# Substitutions in a nanobody against an archaeal HEPN domain protein

The target is a HEPN domain-containing protein from Archaea, possibly a single domain of it.

Target sequence: MDTSDIKLREVYILRDLSEYFRLREMLNEILSSYNVKSSLEILKKIERGELPEHPTYEDYLEAKSLEEDLKLLRESLKKQFEELI

The binder is a 126-residue nanobody, numbered sequentially along its chain.

Starting sequence: QVQLQESGGGLVQAGGSLTLSCAVSGLTYGSYIIGWFRQAPGKEREFVAAILWLNGTTYYTDSVKGRFTISRDNAKNTVFLQMNSLKPEDTAVYYCAAGGRVSGRGVGNLEKYEYWGQGTQVTVSS

Structure prediction before any mutation:
């Protein structure tokens, strides 16, 4: 692996890391608005009748989708970092 | 550089089907949204459908739900828009667009999409 390949991989890692933090902030904004720690807790509040299904269910789906992206980004970043060192 | 190239447009009779393709180049690994927008003569560009590149979550405008399906083939770096049960009001230039992931409420905001294709014409005759 030559020097240009290493620098290109570093650029991709930095970009993906910046994206990870941006998505984490989007997720935290939703979760804090419901005073919960996970998307599943939002769904449970709907099921228990503590929150109305509309519009809360859309926020639950968004939070769940963000959790999925963050998991995939963490796994990808871990692999990219291991390949660099 | 990210580049987007649409294909698959054409003339089709009402009730017919078309598949649009968007070839994506320069896209690095990350969380991106790829969207389809359309612009009919005399109208503003409007949101049709979008897909989150990484997890595959999809979004649709109400008028196309149940008729259009967005999908991706990550191995070919291609996004597809399957359009069924086409109506004359679907006539427009269809644009592929890409940007960083946004909230579901923001998927229709044109300013969030940094990269755009040149468009492909879809004409639905009655």
């Amino acid at each position: 692996m030559d020097t240009s390949d290493i620098k290109l991989r570093e650029v991709y890692i930095l970009r993906d890391l910046s994206e990870y933090f941006r998505l984490r902030e989007m997720l935290n904004e939703i979760l804090s608005s419901y005073n919960v720690k996970s998307s599943l807790e939002i769904l449970k509040k709907i099921e228990r009748g503590e929150l109305p299904e509309h519009p809360t269910y859309e926020d639950y789906l968004e939070a769940k989708s963000l959790e999925e992206d963050l998991k995939l980004l963490r796994e990808s970043l871990k692999k990219q970092f291991e390949e660099l060192i | 550089q990210v580049q987007l190239q649409e294909s698959g447009g054409g003339l089709v009779q009402a009730g017919g089907s078309l598949t649009l393709s968007c070839a994506v180049s320069g896209l690095t690994y990350g969380s991106y949204i790829i969207g389809w927008f359309r612009q009919a003569p005399g109208k503003e560009r409007e949101f049709v459908a979008a897909i989150l590149w990484l997890n595959g979550t999809t979004y649709y405008t109400d008028s196309v739900k149940g008729r259009f399906t967005i999908s991706r083939d990550n191995a070919k770096n291609t996004v597809f828009l399957q359009m069924n049960s086409l109506k004359p009001e679907d006539t427009a230039v269809y644009y592929c667009a890409a940007g960083g992931r946004v909230s579901g409420r923001g998927v229709g905001n044109l300013e969030k999409y940094e990269y755009w294709g040149q468009g492909t014409q879809v004409t639905v005759s009655s």

The site is helical, mixing charged target residues (including Arg15, Glu19, Asp59, Glu62 and Asp69) with hydrophobic ones (including Leu23, Leu66, Leu72 and Leu73). All structures and binding outcomes here are computed, and none is measured.

Each design is built from and compared with the current lead, initially the starting sequence. Substituted residues belong to the binder, and their contact partners to the target.

## Design 1

What do p.Thr28Ser and p.Arg101Lys do to binding?

Prediction: Binding is far weaker, with no reliable pose. In the lead, Thr28 (CDR1) rests against target Tyr12. Arg101 (CDR3) forms salt bridges with Glu62 and Asp69, hydrogen-bonds to Ser65 and packs against Leu23 and Leu66. Lysine keeps the charge but may not reproduce this network, though Ser28 could also contribute.

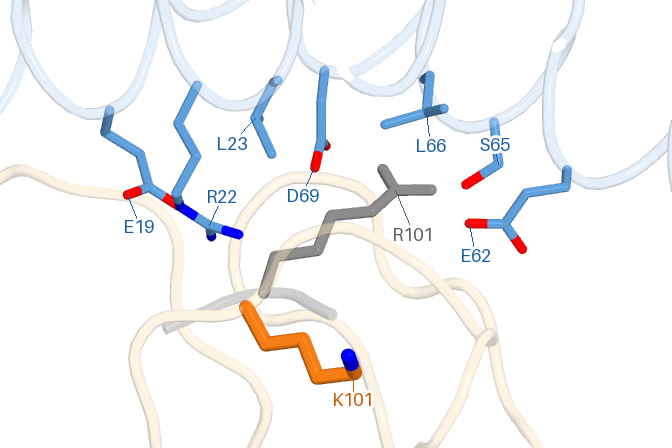
p.Arg101Lys overlaid on the lead's pose near Glu62, Ser65 and Asp69, with the old side chain gray, the new orange and target residues blue. Each close-up shows one of several predicted models, with close polar atoms joined by dashes; only those that persist from model to model count as bonds in the text.

## Design 2

How does a design with p.Gly100Lys, p.Arg101His and p.Ser103Phe fare?

Prediction: It scores far below the lead and cannot be placed confidently. Gly100 and Ser103 only graze the target, so larger residues might crowd it. Histidine, shorter than arginine and mostly neutral, probably cannot sustain the salt bridges.

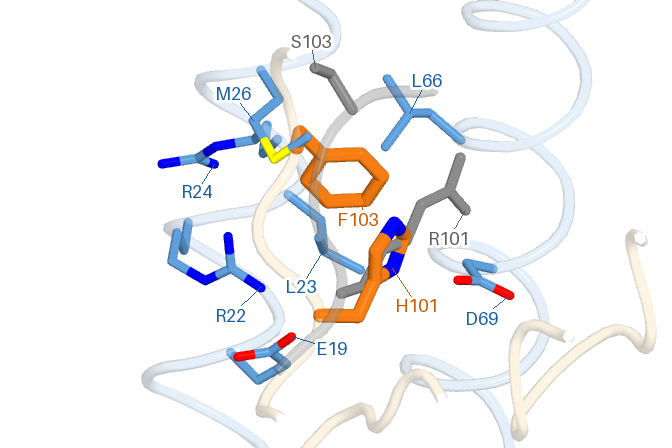
p.Arg101His and p.Ser103Phe overlaid on the lead's pose near target Leu23, Met26 and Asp69.

## Design 3

What follows from p.Ser31Thr, p.Tyr32Arg and p.Arg105Tyr?

Prediction: Affinity decreases sharply, and the pose is uncertain. The original residues hydrogen-bond to target Asp69 (Ser31) and Arg15 (Tyr32) and pair with Asp59 (Arg105). Arg32 could repel Arg15, while Tyr105 cannot form a salt bridge.

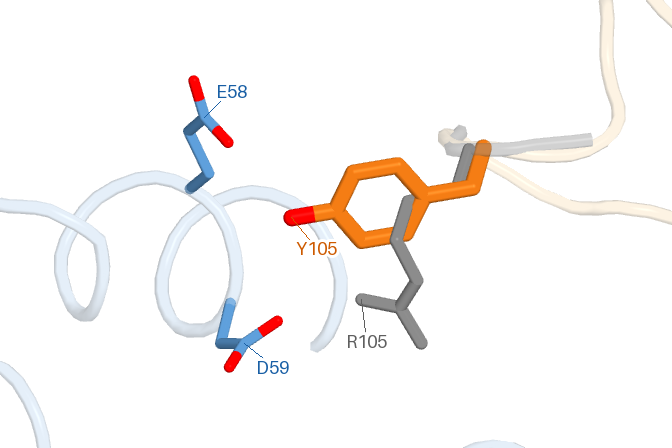
p.Arg105Tyr overlaid on the lead's pose beside target Glu58 and Asp59.

## Design 4

What is the effect of p.Tyr29Phe, p.Gly106Ser and p.Asn109Asp?

Prediction: The design outperforms the lead in silico and replaces it, carrying all three forward. Phe29 keeps tyrosine's contact with target Ser76, adds packing against Leu73 and makes a backbone hydrogen bond to Arg15. A less polar ring may suit the leucine. Positions 106 and 109 make no lasting contact, but indirect effects remain possible.

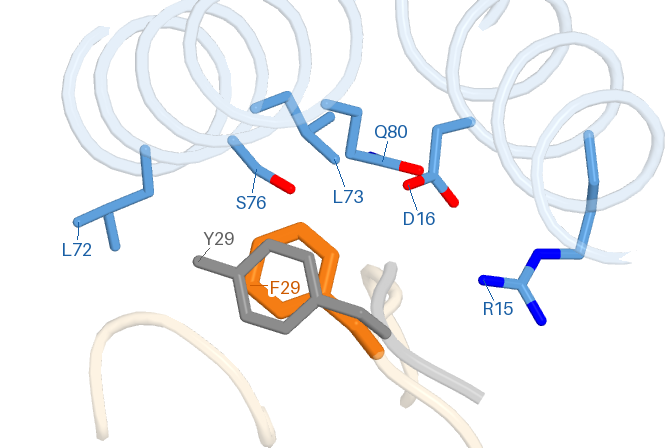
p.Tyr29Phe among target Arg15, Leu73 and Ser76.

## Design 5

How do p.Tyr32Ile, p.Leu54Phe and p.Arg101Tyr compare with the current lead?

Prediction: They score far below it, yielding no dependable pose. Tyr32 only brushes target Arg15 in this lead, whereas Leu54 (CDR2) packs against Asp69, Leu72 and Leu73. A ring may fit poorly there, and Tyr101 lacks the charge to pair with Glu62 and Asp69.

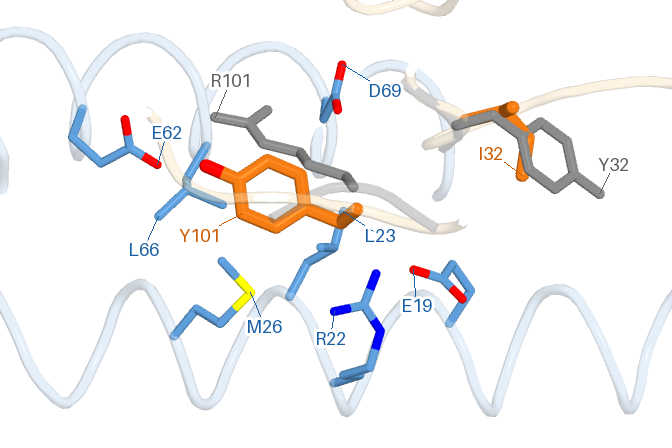
p.Arg101Tyr and p.Tyr32Ile overlaid on the lead's pose near target Glu19, Glu62 and Asp69.

## Design 6

What happens with p.Phe29Tyr, p.Asn55Ser and p.Leu110Pro?

Prediction: Binding is weaker. Tyr29 gives up phenylalanine's contacts and merely skims target Arg15 and Asp16. The shorter Ser55 keeps a hydrogen bond to Asp69 but loses asparagine's bonds to Ser65, and binder Thr57 also releases Ser65. Position 110 has no stable contact either way.

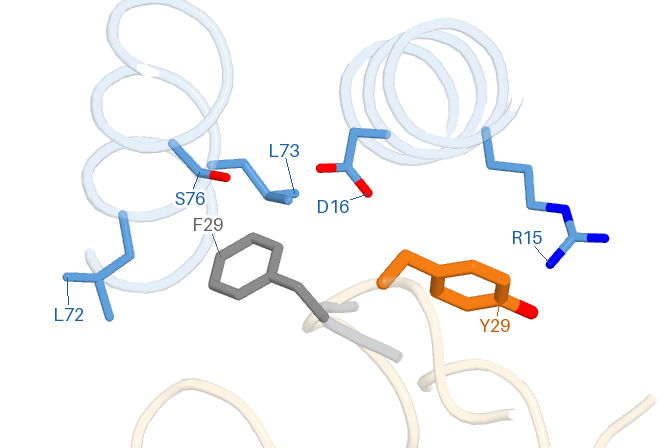
p.Phe29Tyr near target Arg15, Asp16, Leu73 and Ser76.

## Design 7

Do p.Leu54Tyr and p.Arg105Lys change affinity?

Prediction: They are expected to reduce it. Tyr54 still packs against target Leu72 and Leu73 but leaves Asp69, and Lys105 loses the Asp59 salt bridge despite its charge. Binder Phe29 trades Arg15 and Leu73 for Gln80, suggesting that the larger ring displaces its neighbor.

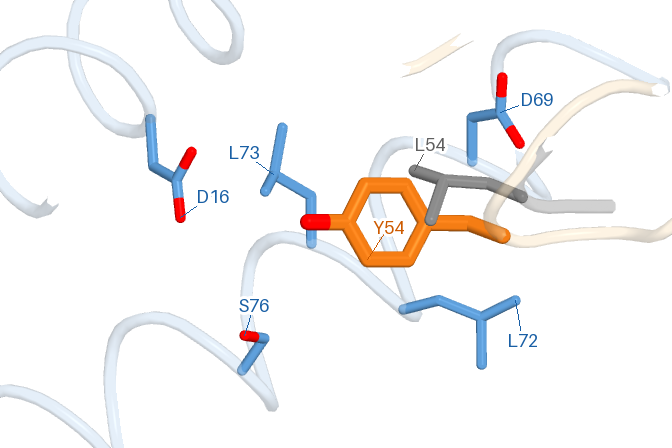
p.Leu54Tyr beside target Asp69, Leu72 and Leu73.

## Design 8

What comes of p.Thr28Gln with p.Gly104His?

Prediction: Affinity is essentially unchanged, and the lead stays. Gln28 hydrogen-bonds to target Tyr12 instead of Arg15 and packs against both. His104 keeps glycine's backbone bond to Glu62, adding another hydrogen bond there and packing against Glu58 and Glu62. Extra contacts need not bring a net gain.

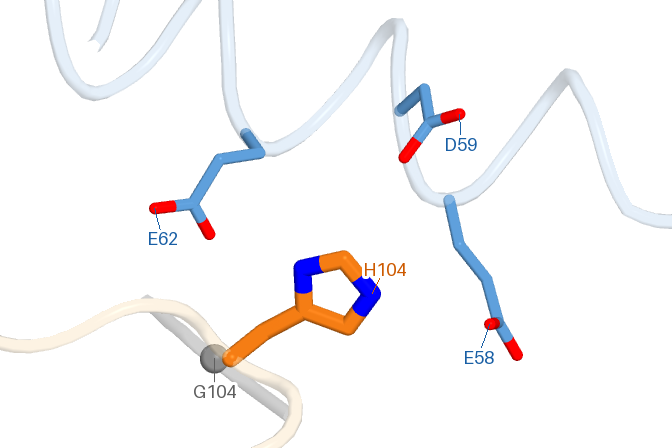
p.Gly104His near target Glu58, Asp59 and Glu62.

## Design 9

What does p.Ser31Ala do alone?

Prediction: It is expected to enhance affinity, and Ala31 joins the lead. Serine packs against target Glu19 and hydrogen-bonds to Asp69, while alanine packs against Leu23 instead. A small nonpolar group apparently suits this spot better, perhaps because binder Asn55 and Arg101 already supply Asp69 with polar partners.

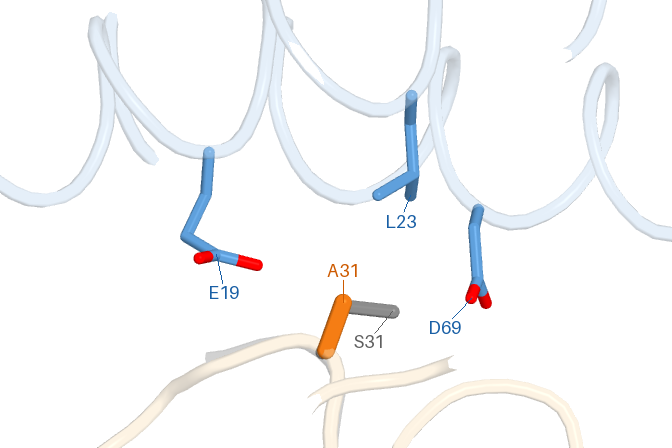
p.Ser31Ala among target Glu19, Leu23 and Asp69.

## Design 10

How does the binder respond to p.Leu54Ile and p.Gly104Thr?

Prediction: It underperforms badly in silico, with no trustworthy pose. Both new side chains branch next to the backbone. That could disturb Leu54's fit against target Asp69 and Leu73, or the loop shape behind Gly104's bond to Glu62. Histidine's tolerance at 104 argues against size alone.

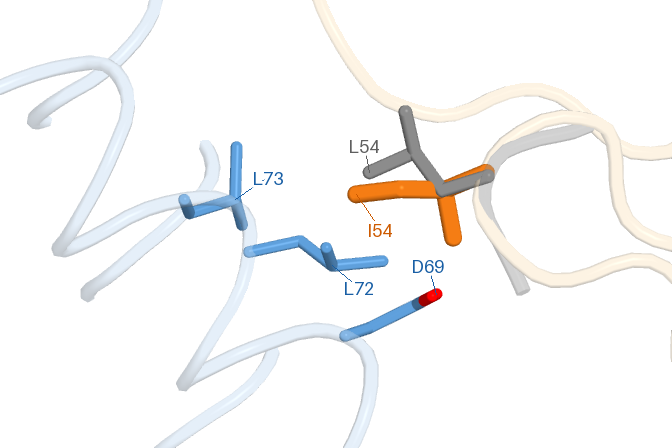
p.Leu54Ile overlaid on the lead's pose beside target Asp69, Leu72 and Leu73.

## Design 11

What results from p.Arg101Leu and p.Ser103Lys?

Prediction: Binding is much weaker, and no convincing pose emerges. Leucine might mimic arginine's packing against target Leu23 and Leu66, but not its side-chain bonds to Ser65 and Asp69. Lys103 adds bulk and charge where serine scarcely meets Met26 and Glu62.

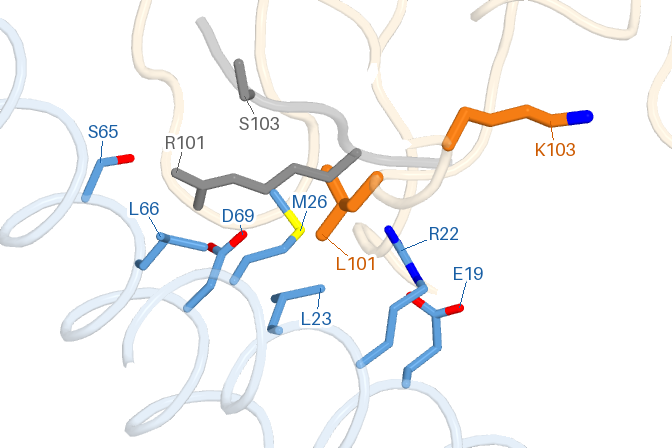
p.Arg101Leu and p.Ser103Lys overlaid on the lead's pose near target Leu23, Met26 and Asp69.

## Design 12

Where do p.Phe29Tyr and p.Val102Leu leave the binder?

Prediction: It scores above the lead, and both substitutions are carried forward. The restored Tyr29 packs against target Tyr12, giving up phenylalanine's contacts with Arg15, Leu73 and Ser76. Leu102, like valine, only grazes Met26 and Glu62, and binder Thr57 loses its bond to Ser65. These contacts do not clearly explain the gain. Tyr29 also appears in design 6, so its value may depend on its surroundings.

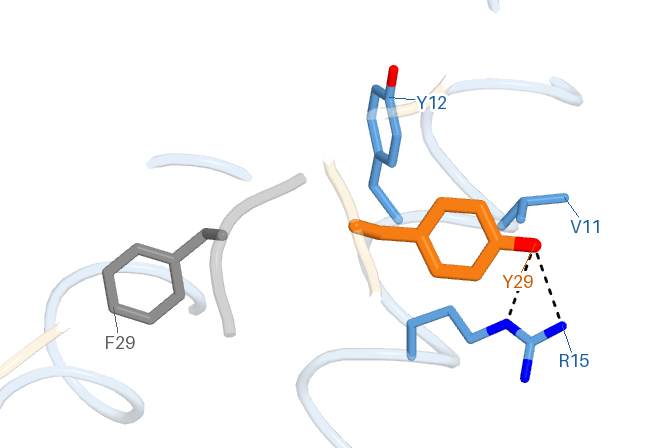
p.Phe29Tyr near target Val11, Tyr12 and Arg15, with the old binder overlaid on the new pose.

## Design 13

What do p.Tyr32Trp, p.Leu54Ile and p.Arg101Gly produce?

Prediction: Affinity decreases steeply, and the binder sits differently. Tyr32 in the lead hydrogen-bonds to target Asp16 and the Arg15 backbone and packs against Glu19, whereas Trp32 lies against Tyr12 and Arg15. Ile54 makes no lasting contact, and Gly101 just brushes Arg15 and Glu19. Losing arginine's network plausibly frees the binder to shift.

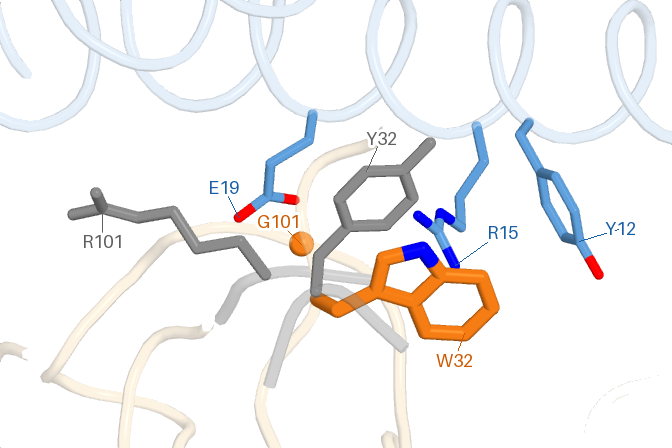
p.Arg101Gly and p.Tyr32Trp near target Tyr12, Arg15 and Glu19, with the old binder overlaid on the new pose.

## Design 14

How do p.Asn55Ser, p.Gly100Arg and p.Leu110Pro perform?

Prediction: They underperform in silico. Ser55 again loses target Ser65, and Pro110 has no stable contact. Arg100 gains a salt bridge with Glu19 but approaches the like-charged Arg22, which may offset it. Binder Tyr32 loses its hydrogen bonds, while Thr28 picks up Tyr12 and Arg15.

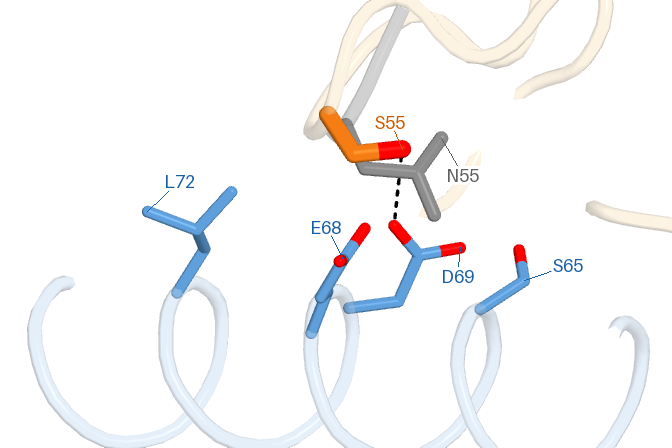
p.Asn55Ser near target Ser65, Glu68 and Asp69.

## Design 15

What is the outcome of p.Leu54Ala, p.Arg101Ala and p.Ser103Asn?

Prediction: The design scores far below the lead, its placement unresolved. The alanines remove most of the side chains that meet target Leu72 and Leu73 (Leu54) and Glu62 and Asp69 (Arg101). This seems likelier to matter than changing the peripheral Ser103.

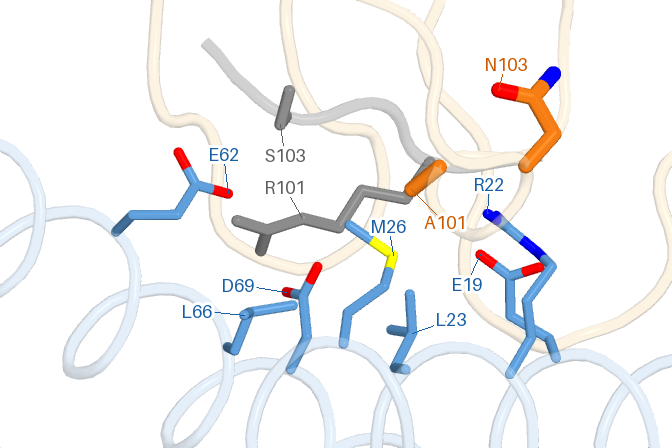
p.Arg101Ala and p.Ser103Asn overlaid on the lead's pose near target Met26, Glu62 and Asp69.

## Design 16

What about p.Tyr32Asn together with p.Arg101Lys?

Prediction: Binding is far weaker, without a credible pose. Asparagine may be too short to reach target Asp16. Lysine, as in design 1, lacks the broad guanidinium group that probably lets arginine engage Glu62, Ser65 and Asp69 together.

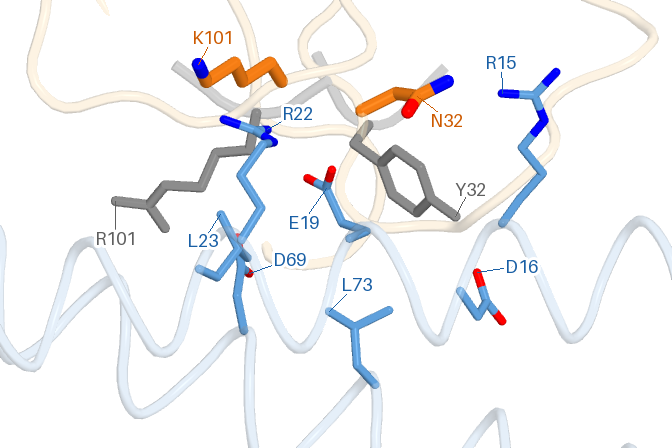
p.Arg101Lys and p.Tyr32Asn overlaid on the lead's pose near target Asp16, Glu19 and Asp69.

## Design 17

How does p.Tyr32Asn fare with p.Ser103Gly?

Prediction: The pair is expected to reduce affinity greatly. Asn32 loses tyrosine's hold on target Arg15, Asp16 and Glu19, though binder Thr57 regains Ser65. Gly103 grazes Met26 and Glu62 as serine does. With Arg101 intact, this points toward Tyr32, although glycine could also loosen CDR3.

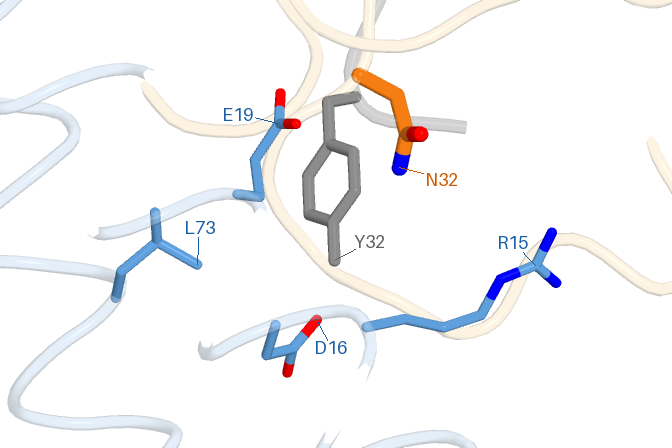
p.Tyr32Asn near target Arg15, Asp16 and Glu19.

## What the target wants from a binder

The best design overall is design 12, which differs from the start by p.Ser31Ala, p.Val102Leu, p.Gly106Ser and p.Asn109Asp. Its predicted binding is far stronger, and its modelled interface is confident.

Final sequence: QVQLQESGGGLVQAGGSLTLSCAVSGLTYGAYIIGWFRQAPGKEREFVAAILWLNGTTYYTDSVKGRFTISRDNAKNTVFLQMNSLKPEDTAVYYCAAGGRLSGRSVGDLEKYEYWGQGTQVTVSS

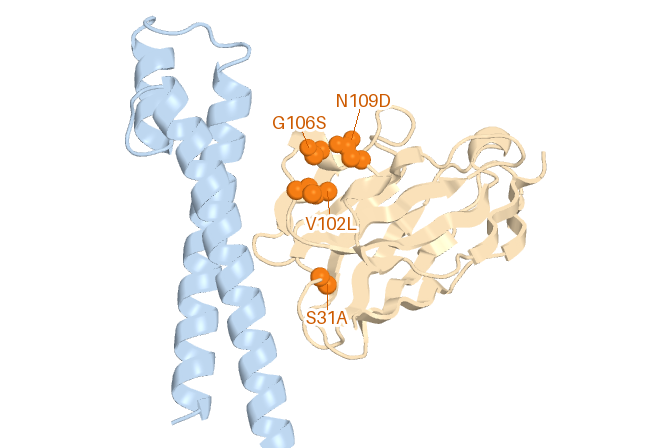
The final complex, with the target pale blue, the binder pale orange and side chains that differ from the start as orange spheres.

The predictions favor arginine at binder position 101, pairing with target Glu62 and Asp69 while packing against Leu23 and Leu66. Every design replacing it scores far lower, though each carries other substitutions too. With the same caveat, they favor Tyr32 reaching Asp16, Leu54 against Leu72 and Leu73, Asn55 bonding to Ser65 and Asp69, and Arg105 paired with Asp59.

Small, nonpolar alanine at 31 is the only predicted gain isolated to one substitution. An aromatic ring at 29 features in every lead, finally joining binder Leu27 against target Tyr12. Position 104 bonds to Glu62 through its backbone, as either glycine or histidine.

The predictions argue against treating lysine as interchangeable with arginine, reshaping Leu54, shortening Tyr32 or Asn55, and placing a positive charge at 100, beside target Arg22.